Minibinder variants against holo-[acyl-carrier-protein] synthase

The target was holo-[acyl-carrier-protein] synthase from Actinomycetes.

Target sequence: MAVVGVGVDVVDVDRFAATLSRTPGIAMRLFTPAERGLARPERLAARFAAKEAVAKVLGAPPGLEWHDAEVVLATGGRPSLRIRGTVAAAAQRLDIASWHLSLTHDGGVAIAMVVAES

Starting binder sequence: SVEDIVKKFNSLGYRLEIVDVFEEGGNSKYMVRFRVNKDLFNFVTLLVYDADEAEREIKAAIASQ

Here is the predicted structure of the unmutated complex.
């Protein structure tokens, strides 16, 4: 198996929080109910960064749905990706079989790194 | 319109795409992706409400390259 792609995205937490405040419905557009349950701006910013990083791996093809790349927490709180629907279809076209995710936030930014393997 | 601004910058050689449009409070909100260049899998995504904001945000994104 081989690395198909790597994506990274950085999100300014305060700017993202301002966007959420300015546009109340955007959280529902971007995040699944489970993701929205976290509520804290830095954690939501990290989830948005994760979705953007997934899109970068895929070359941002048209038609990707925001909810189809979901950050989920495994036992012990370790984040991982649940890929379905439009995102899974795009991944299949690139022979992606598995996804790896790391999230962090510090210094006013949230960062997500994604690795896709065949 | 936001669409007209995107078309304007694309006619100048930039790579912009409206990737989402949704309604809130009687206004359309646009998510626009600006690809940094052809050979990079890098882009920025902008949330804009109208043509004036779109122009300002796209110009800022270009300038920050």
């Amino acid at each position: 198996m081989a690395v198909v792609g790597v994506g990274v995205d950085v999100v300014d937490v305060d700017r993202f929080a301002a966007t959420l405040s300015r546009t109340p419905g955007i959280a529902m557009r971007l995040f699944t109910p489970a993701e929205r349950g976290l509520a804290r701006p830095e954690r939501l910013a990290a989830r948005f960064a994760a979705k953007e990083a997934v899109a970068k791996v895929l070359g941002a093809p048209p038609g990707l749905e925001w909810h189809d790349a979901e950050v989920v927490l495994a036992t012990g709180g370790r984040p991982s990706l649940r890929i379905r629907g439009t995102v899974a279809a795009a991944a299949q076209r690139l022979d992606i079989a598995s996804w790896h995710l790391s999230l962090t936030h510090d210094g006013g930014v949230a960062i997500a790194m994604v690795v896709a393997e065949s | 319109s936001v669409e007209d601004i995107v078309k304007k910058f694309n006619s100048l050689g930039y790579r912009l795409e409206i990737v989402d449009v949704f309604e809130e409070g009687g206004n359309s909100k646009y998510m626009v992706r600006f690809r940094v260049n052809k050979d990079l899998f890098n882009f920025v995504t902008l949330l804009v409400y109208d043509a004036d904001e779109a122009e300002r945000e796209i110009k800022a994104a270009i300038a920050s390259q």

All structures and binding effects described here were computed by a predictive model, and none was measured in a laboratory.

1. The first candidate carried R33Y, in strand 2 of the binder, and ranked far worse than the starting design. Arginine had formed a salt bridge with target E52, which a neutral tyrosine cannot do. The mutant could not be placed reliably on the target, so there were no new contacts to interpret, but losing the charge pair was a plausible cause. R33 stayed.

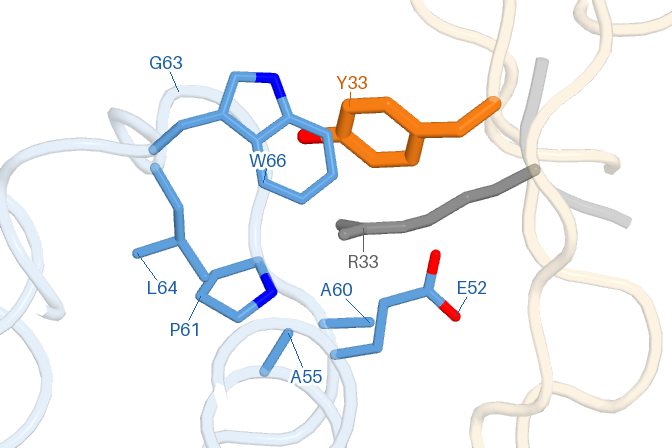
R33Y near target E52, A55, A60 and W66, with the old side chain in gray, the new one in orange and target residues in blue. These views use one predicted model apiece and draw its polar contacts as dashes; the description keeps to bonds found in a majority of the models.

2. Two strand 2 mutations, N27E and K29L, together gave a far higher predicted affinity. N27 had made no lasting contact, whereas E27 formed a salt bridge with target R22. K29 had rested against target T23 alone, while leucine also reached T19 and I26, a patch that probably suited a nonpolar side chain better than a charged one. This candidate could not separate the two contributions. It became the best design so far, with both mutations carried forward.

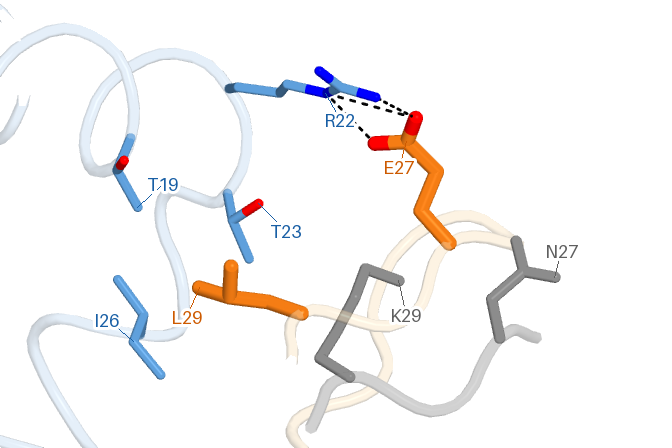
N27E and K29L beside target T19, R22, T23 and I26.

3. With E24I, in strand 1, the binder ranked far worse than the best design so far. Glutamate had touched target T23 and hydrogen-bonded to the backbone of G25. Isoleucine lay against target T23, G25 and I26, but its side chain could not make that bond. Nearby, binder F22 lost contact with target T23 and G25, and binder L29 with target T19. The new nonpolar contacts apparently did not make up for these losses.

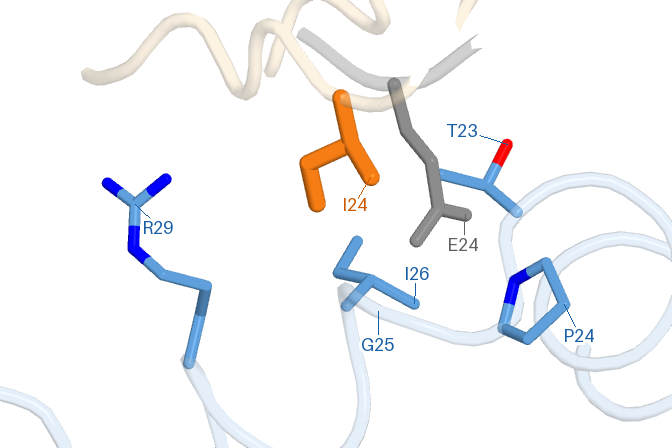
E24I with target T23, P24, G25, I26 and R29.

4. M31I, in strand 2, raised the predicted affinity. Methionine had reached target I26, L30 and W66, and isoleucine kept only W66, so the local contacts did not explain the gain. Elsewhere, the backbone of binder F43 gained a hydrogen bond to target K56, and binder T45 met target F48. Beta-branched residues favor strands, so isoleucine may have helped the sheet settle against the target. M31I became part of the best design so far.

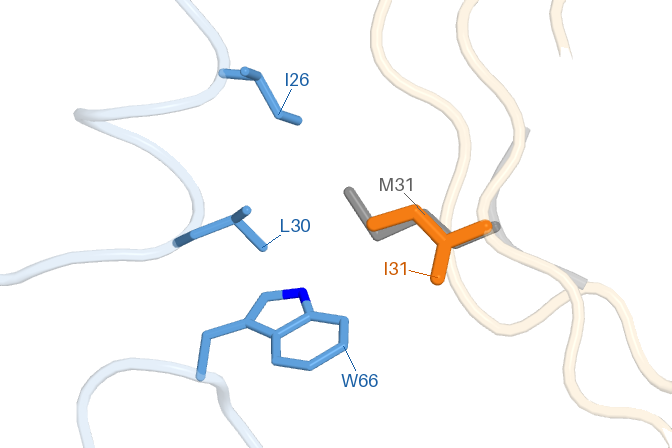
M31I next to target I26, L30 and W66.

5. The loop mutation F41H left the ranking about where it was. Phenylalanine had leaned on target L58 and G59. Histidine kept the G59 contact and hydrogen-bonded to the target backbone at K56 and V57. Trading some nonpolar contact for polar bonds appeared to be an even exchange, and the mutation was not kept.

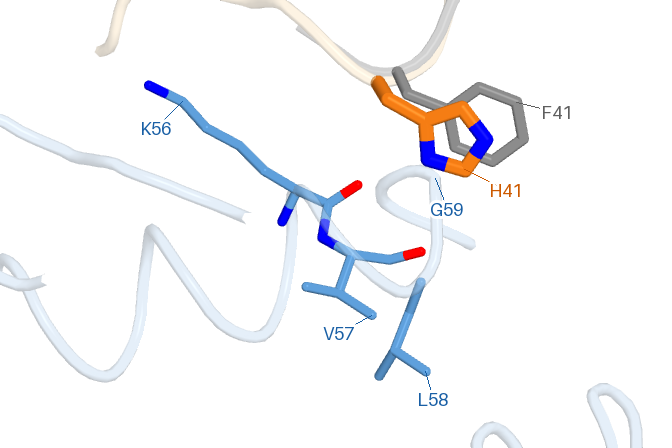
F41H alongside target K56, V57, L58 and G59.

6. R33E reversed a charge in strand 2, and the candidate ranked worse. Where arginine had paired with target E52, glutamate put one negative charge close to another. Binder F43 also lost its contact with that target residue. The missing salt bridge and the added repulsion were the likely causes.

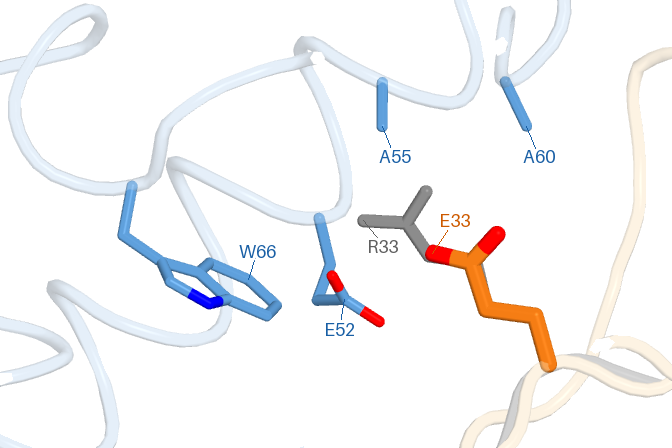
R33E with target E52, A55, A60 and W66.

7. Predicted affinity was lower when E27G, in strand 2, was combined with F43L, in strand 3. Glycine gave up the salt bridge to target R22. Phenylalanine had spanned target E52, A55, K56 and A60, whereas the smaller leucine touched only K56, keeping the backbone hydrogen bond to it. The reduced coverage, the lost charge pair or the flexibility of glycine in a strand could each have contributed. Neither mutation was retained.

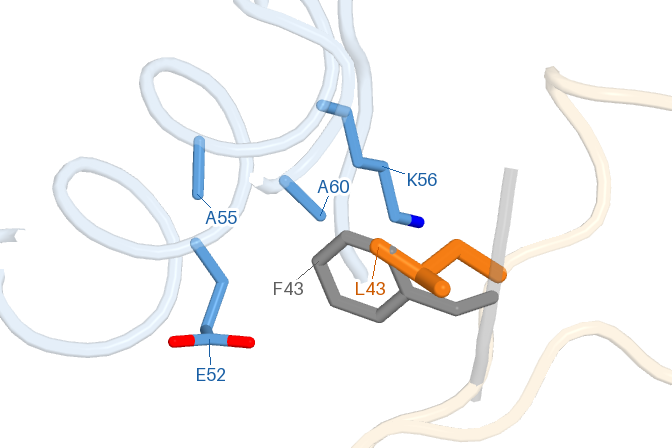
F43L among target E52, A55, K56 and A60.

8. A candidate with L40P, in a binder loop, ranked about level with the best design so far. Leucine had only grazed target G59, and proline did the same. There was little contact to lose, and the loop seemed to accept proline's restricted backbone. L40 remained.

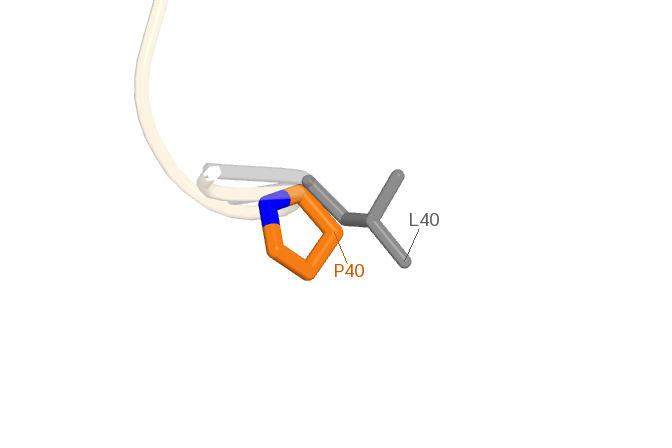
L40P in the binder, with no target residue near enough to be drawn.

9. Pairing F41H in the loop with L47F in strand 3 made no appreciable difference to predicted affinity. Histidine again gave up target L58, this time bonding to the backbone of K56, V57 and G59. At binder position 47, leucine had touched target F16, and phenylalanine extended to T19, L30 and F48 as well. Since F41H alone had been neutral, the larger ring probably added little despite its wider reach. The pair was not carried forward.

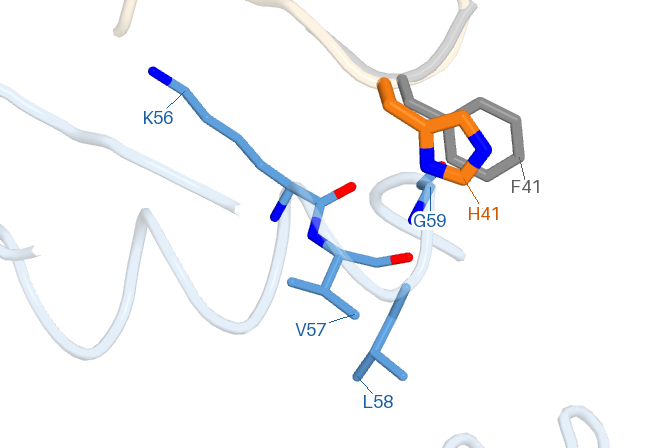
F41H near the target stretch from K56 to G59.

10. F22Y, in strand 1, ranked much the same as the best design so far. Tyrosine covered target T23, G25, I26 and R29, just as phenylalanine had. Its extra hydroxyl formed no hydrogen bond to the target, which was consistent with the flat result, and binder F22 stayed.

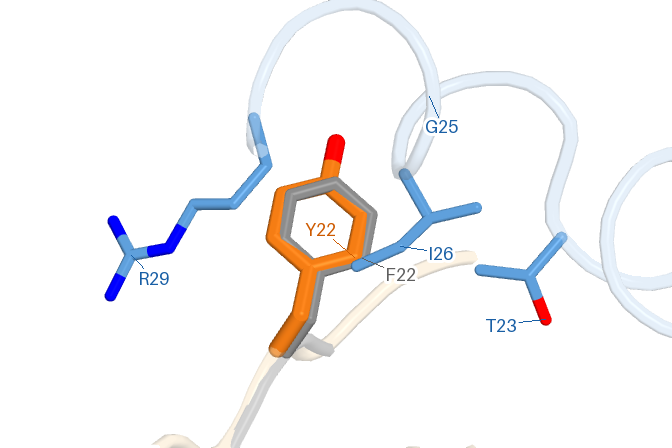
F22Y against target T23, G25, I26 and R29.

11. After E27S, in strand 2, predicted affinity was essentially unchanged. Serine made no persistent contact, so the salt bridge to target R22 disappeared, and binder L29 also slipped off target T23. The bridge therefore looked dispensable. This suggested that K29L had supplied most of the gain in candidate 2, and that candidate 7 had suffered from F43L or from glycine itself. E27 was retained.

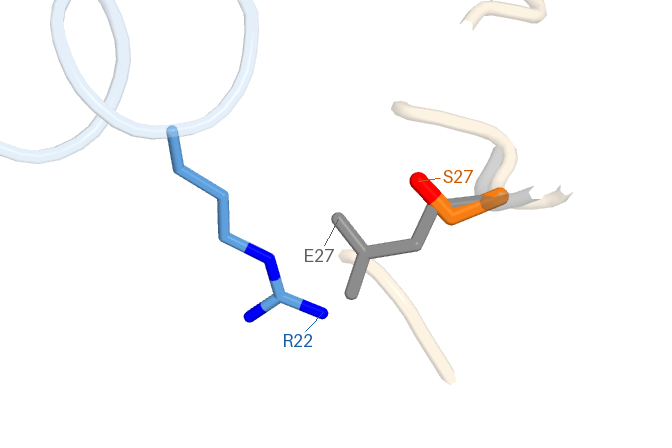
E27S beside target R22.

12. F41A cut the loop side chain down to a methyl group, and the ranking held steady. The ring's contacts with target L58 and G59 were gone, and alanine only brushed target K56. Together with the histidine variants, this implied that binder position 41 contributed little, even though it lay at the interface. The best design so far kept F41.

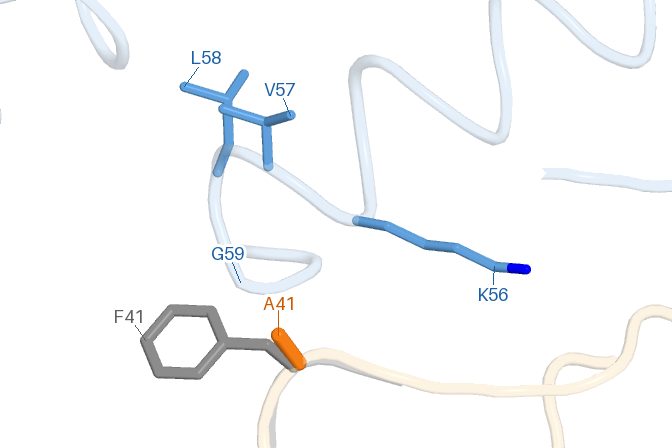
F41A with target K56, V57, L58 and G59.

13. The strand 1 mutation F22L gave about the same predicted affinity. Leucine held on to target T23, G25 and I26 but did not reach target R29. With phenylalanine, tyrosine and leucine performing alike, a sizeable hydrophobic group seemed sufficient here, aromatic or not. The mutation was not adopted.

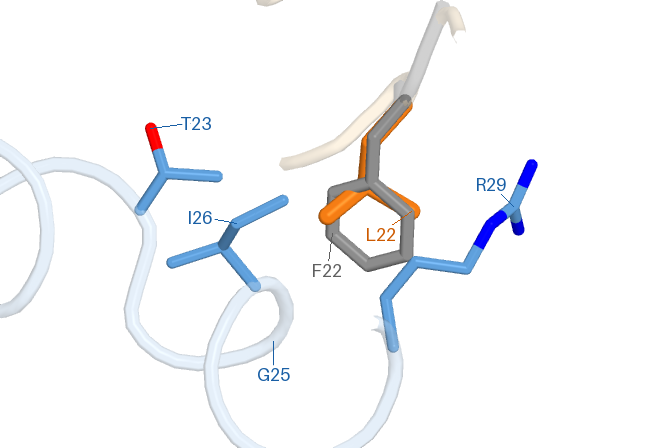
F22L near target T23, G25, I26 and R29.

14. L29E put an acid in strand 2, and the candidate ranked far worse. Like leucine, glutamate touched target T19, T23 and I26, and it even added a salt bridge to R22 and a hydrogen bond to T23. However, binder E24 lost its hold on target T23 and the G25 backbone, and binder F22 lost target R29. Partly burying a charge probably cost more than the new bonds returned, and repulsion from the binder's own E24 and E27 may have added to that cost.

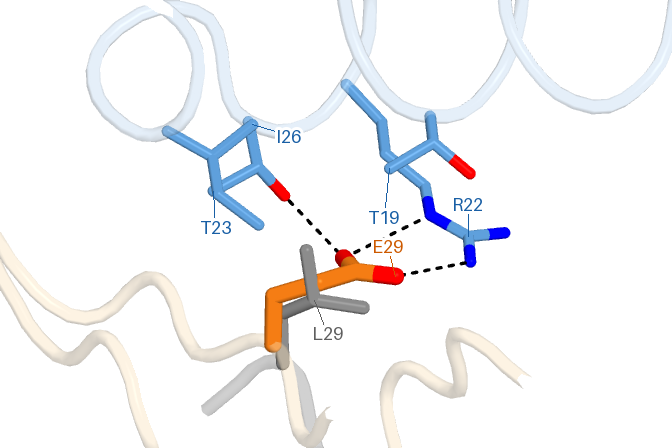
L29E among target T19, R22, T23 and I26.

15. T45S, in strand 3, ranked neither clearly better nor clearly worse. Serine preserved the hydrogen bond to target E52 but lacked threonine's packing against F48 and E52, while binder L47 picked up a contact with target F48. The methyl group thus appeared optional. Both residues carry a hydroxyl, so the value of the hydrogen bond went untested. T45 stayed.

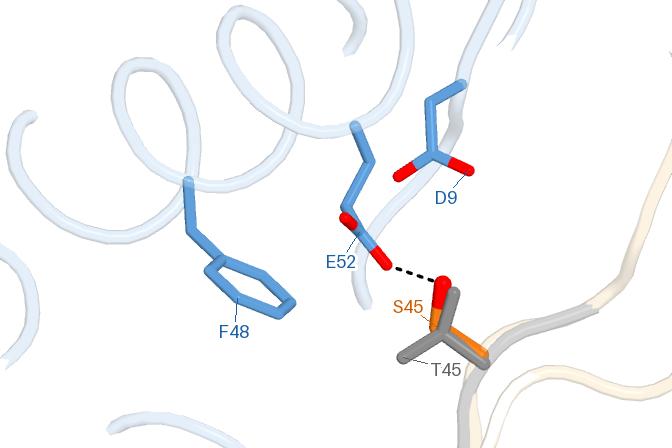
T45S with target D9, F48 and E52.

16. Enlarging a strand 3 ring through F43W left predicted affinity roughly as it was. Tryptophan retained the contacts with target A55, K56 and A60 and the backbone bond to K56, and it hydrogen-bonded to E52 where phenylalanine had simply touched it. Meanwhile, binder R35 lost its bond to target G59, and binder F41 lost target L58. The site seemed to accommodate either aromatic residue, and F43 was kept.

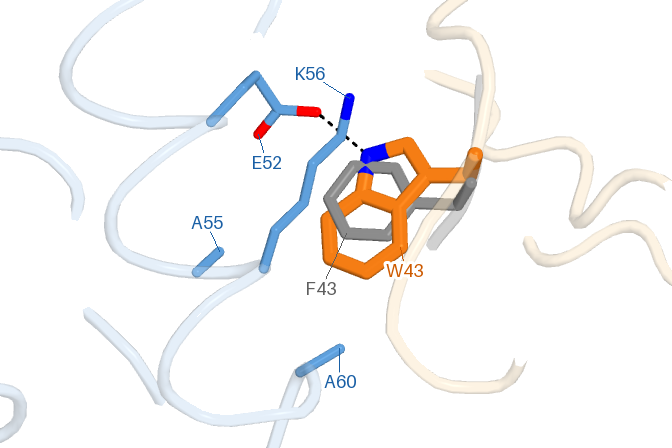
F43W next to target E52, A55, K56 and A60.

17. Predicted affinity was far lower with R33D, in strand 2. Aspartate replaced the salt bridge to target E52 with a close pairing of negative charges, and binder F43 again lost contact with that target residue. The contacts did not show why aspartate fared worse than glutamate. Still, tyrosine and both acids had all ranked below arginine, pointing to its positive charge, and perhaps its reach, as the important feature.

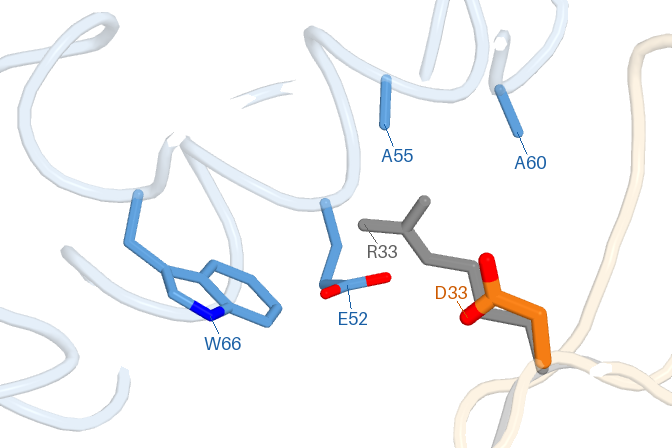
R33D near target E52, A55, A60 and W66.

18. The candidate carrying R35F, in strand 2, ranked better. Arginine had hydrogen-bonded to the target backbone at G59 and A60, whereas phenylalanine lay against A60. Binder V19 gained contact with target W66, binder L40 settled on target G59, and binder F41 shifted from target L58 to V57. A nonpolar ring may have fitted this small, uncharged patch better than a flexible charged side chain, though the surrounding adjustments could also have helped. R35F joined the best design so far.

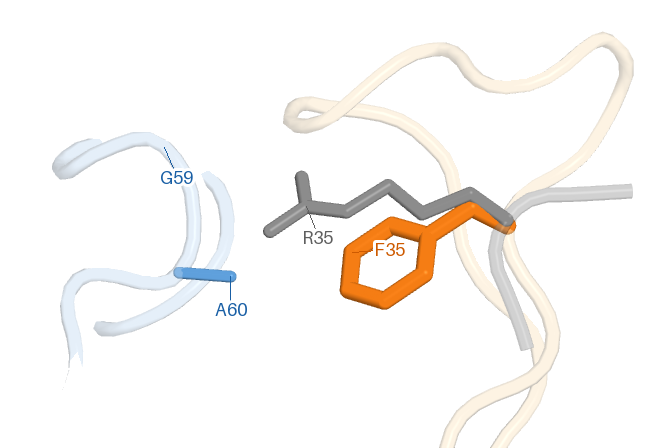
R35F beside target G59 and A60.

19. E24L in strand 1, together with L29E in strand 2, lowered the predicted affinity. Leucine at binder position 24 found no stable partner, giving up target T23 and the bond to the G25 backbone. Binder E29 again touched target T19, T23 and I26 and bonded to R22 and T23, while binder E27 lost its own bridge to target R22. Earlier results made both mutations suspect, but their shares could not be separated, and the contacts did not explain why the drop was milder than with L29E alone. Neither was kept.

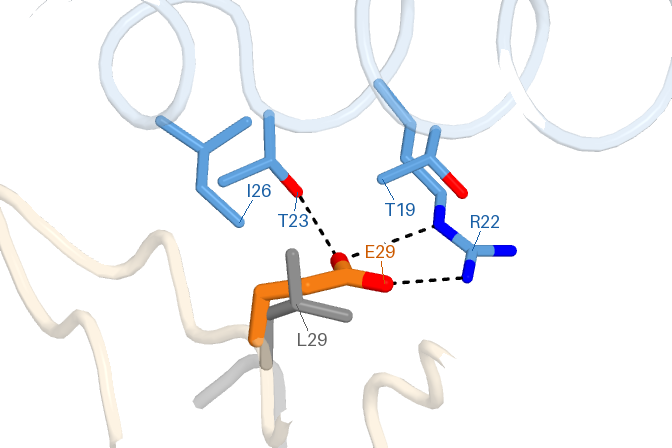
L29E with target T19, R22, T23 and I26.

The best design overall was candidate 18, which carried N27E, K29L, M31I and R35F. It ranked far better than the starting design, and its interface was predicted with confidence.

Final binder sequence: SVEDIVKKFNSLGYRLEIVDVFEEGGESLYIVRFFVNKDLFNFVTLLVYDADEAEREIKAAIASQ

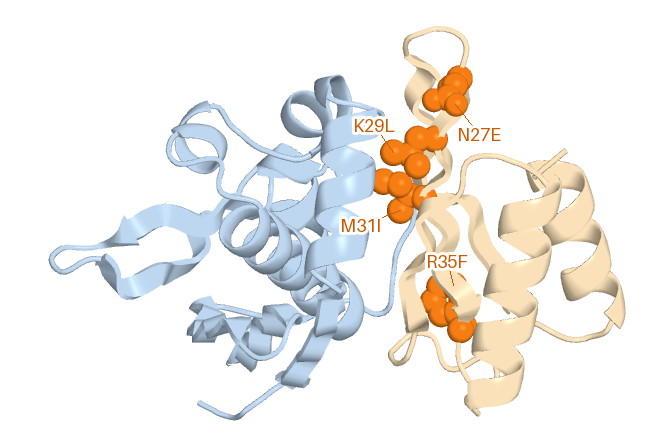
The whole final complex, with the target in pale blue, the binder in pale orange and the side chains that differ from the start as orange spheres.

Against this target, the predictions favored a sheet that combined nonpolar packing with a few precisely placed polar groups. The clearest preferences in the binder were arginine at 33, opposite target E52; glutamate at 24, bonded to the backbone of target G25; and leucine at 29, against target T19, T23 and I26. They also favored isoleucine over methionine at binder position 31, beside target W66, and phenylalanine over arginine at 35, on target A60. An aromatic residue at binder position 43, covering target A55, K56 and A60, looked preferable too, although leucine was tried there only alongside another mutation.

Other binder positions were more forgiving. Position 22 accepted phenylalanine, tyrosine or leucine, 45 took either threonine or serine, and the ranking hardly moved with serine at 27 or the substitutions tried at 40, 41 and 47. Binder D20, which bonded to target R29 and W66, and binder Y49, at target R22 and T23, were never varied, so their importance remained unknown.

The changes to avoid in the binder, according to the predictions, were an acid or tyrosine at 33, an acid at 29, and an aliphatic side chain in place of the glutamate at 24. Extra contacts alone were a poor guide to predicted affinity, which seemed to depend more on whether each side chain's charge and polarity suited the patch it faced.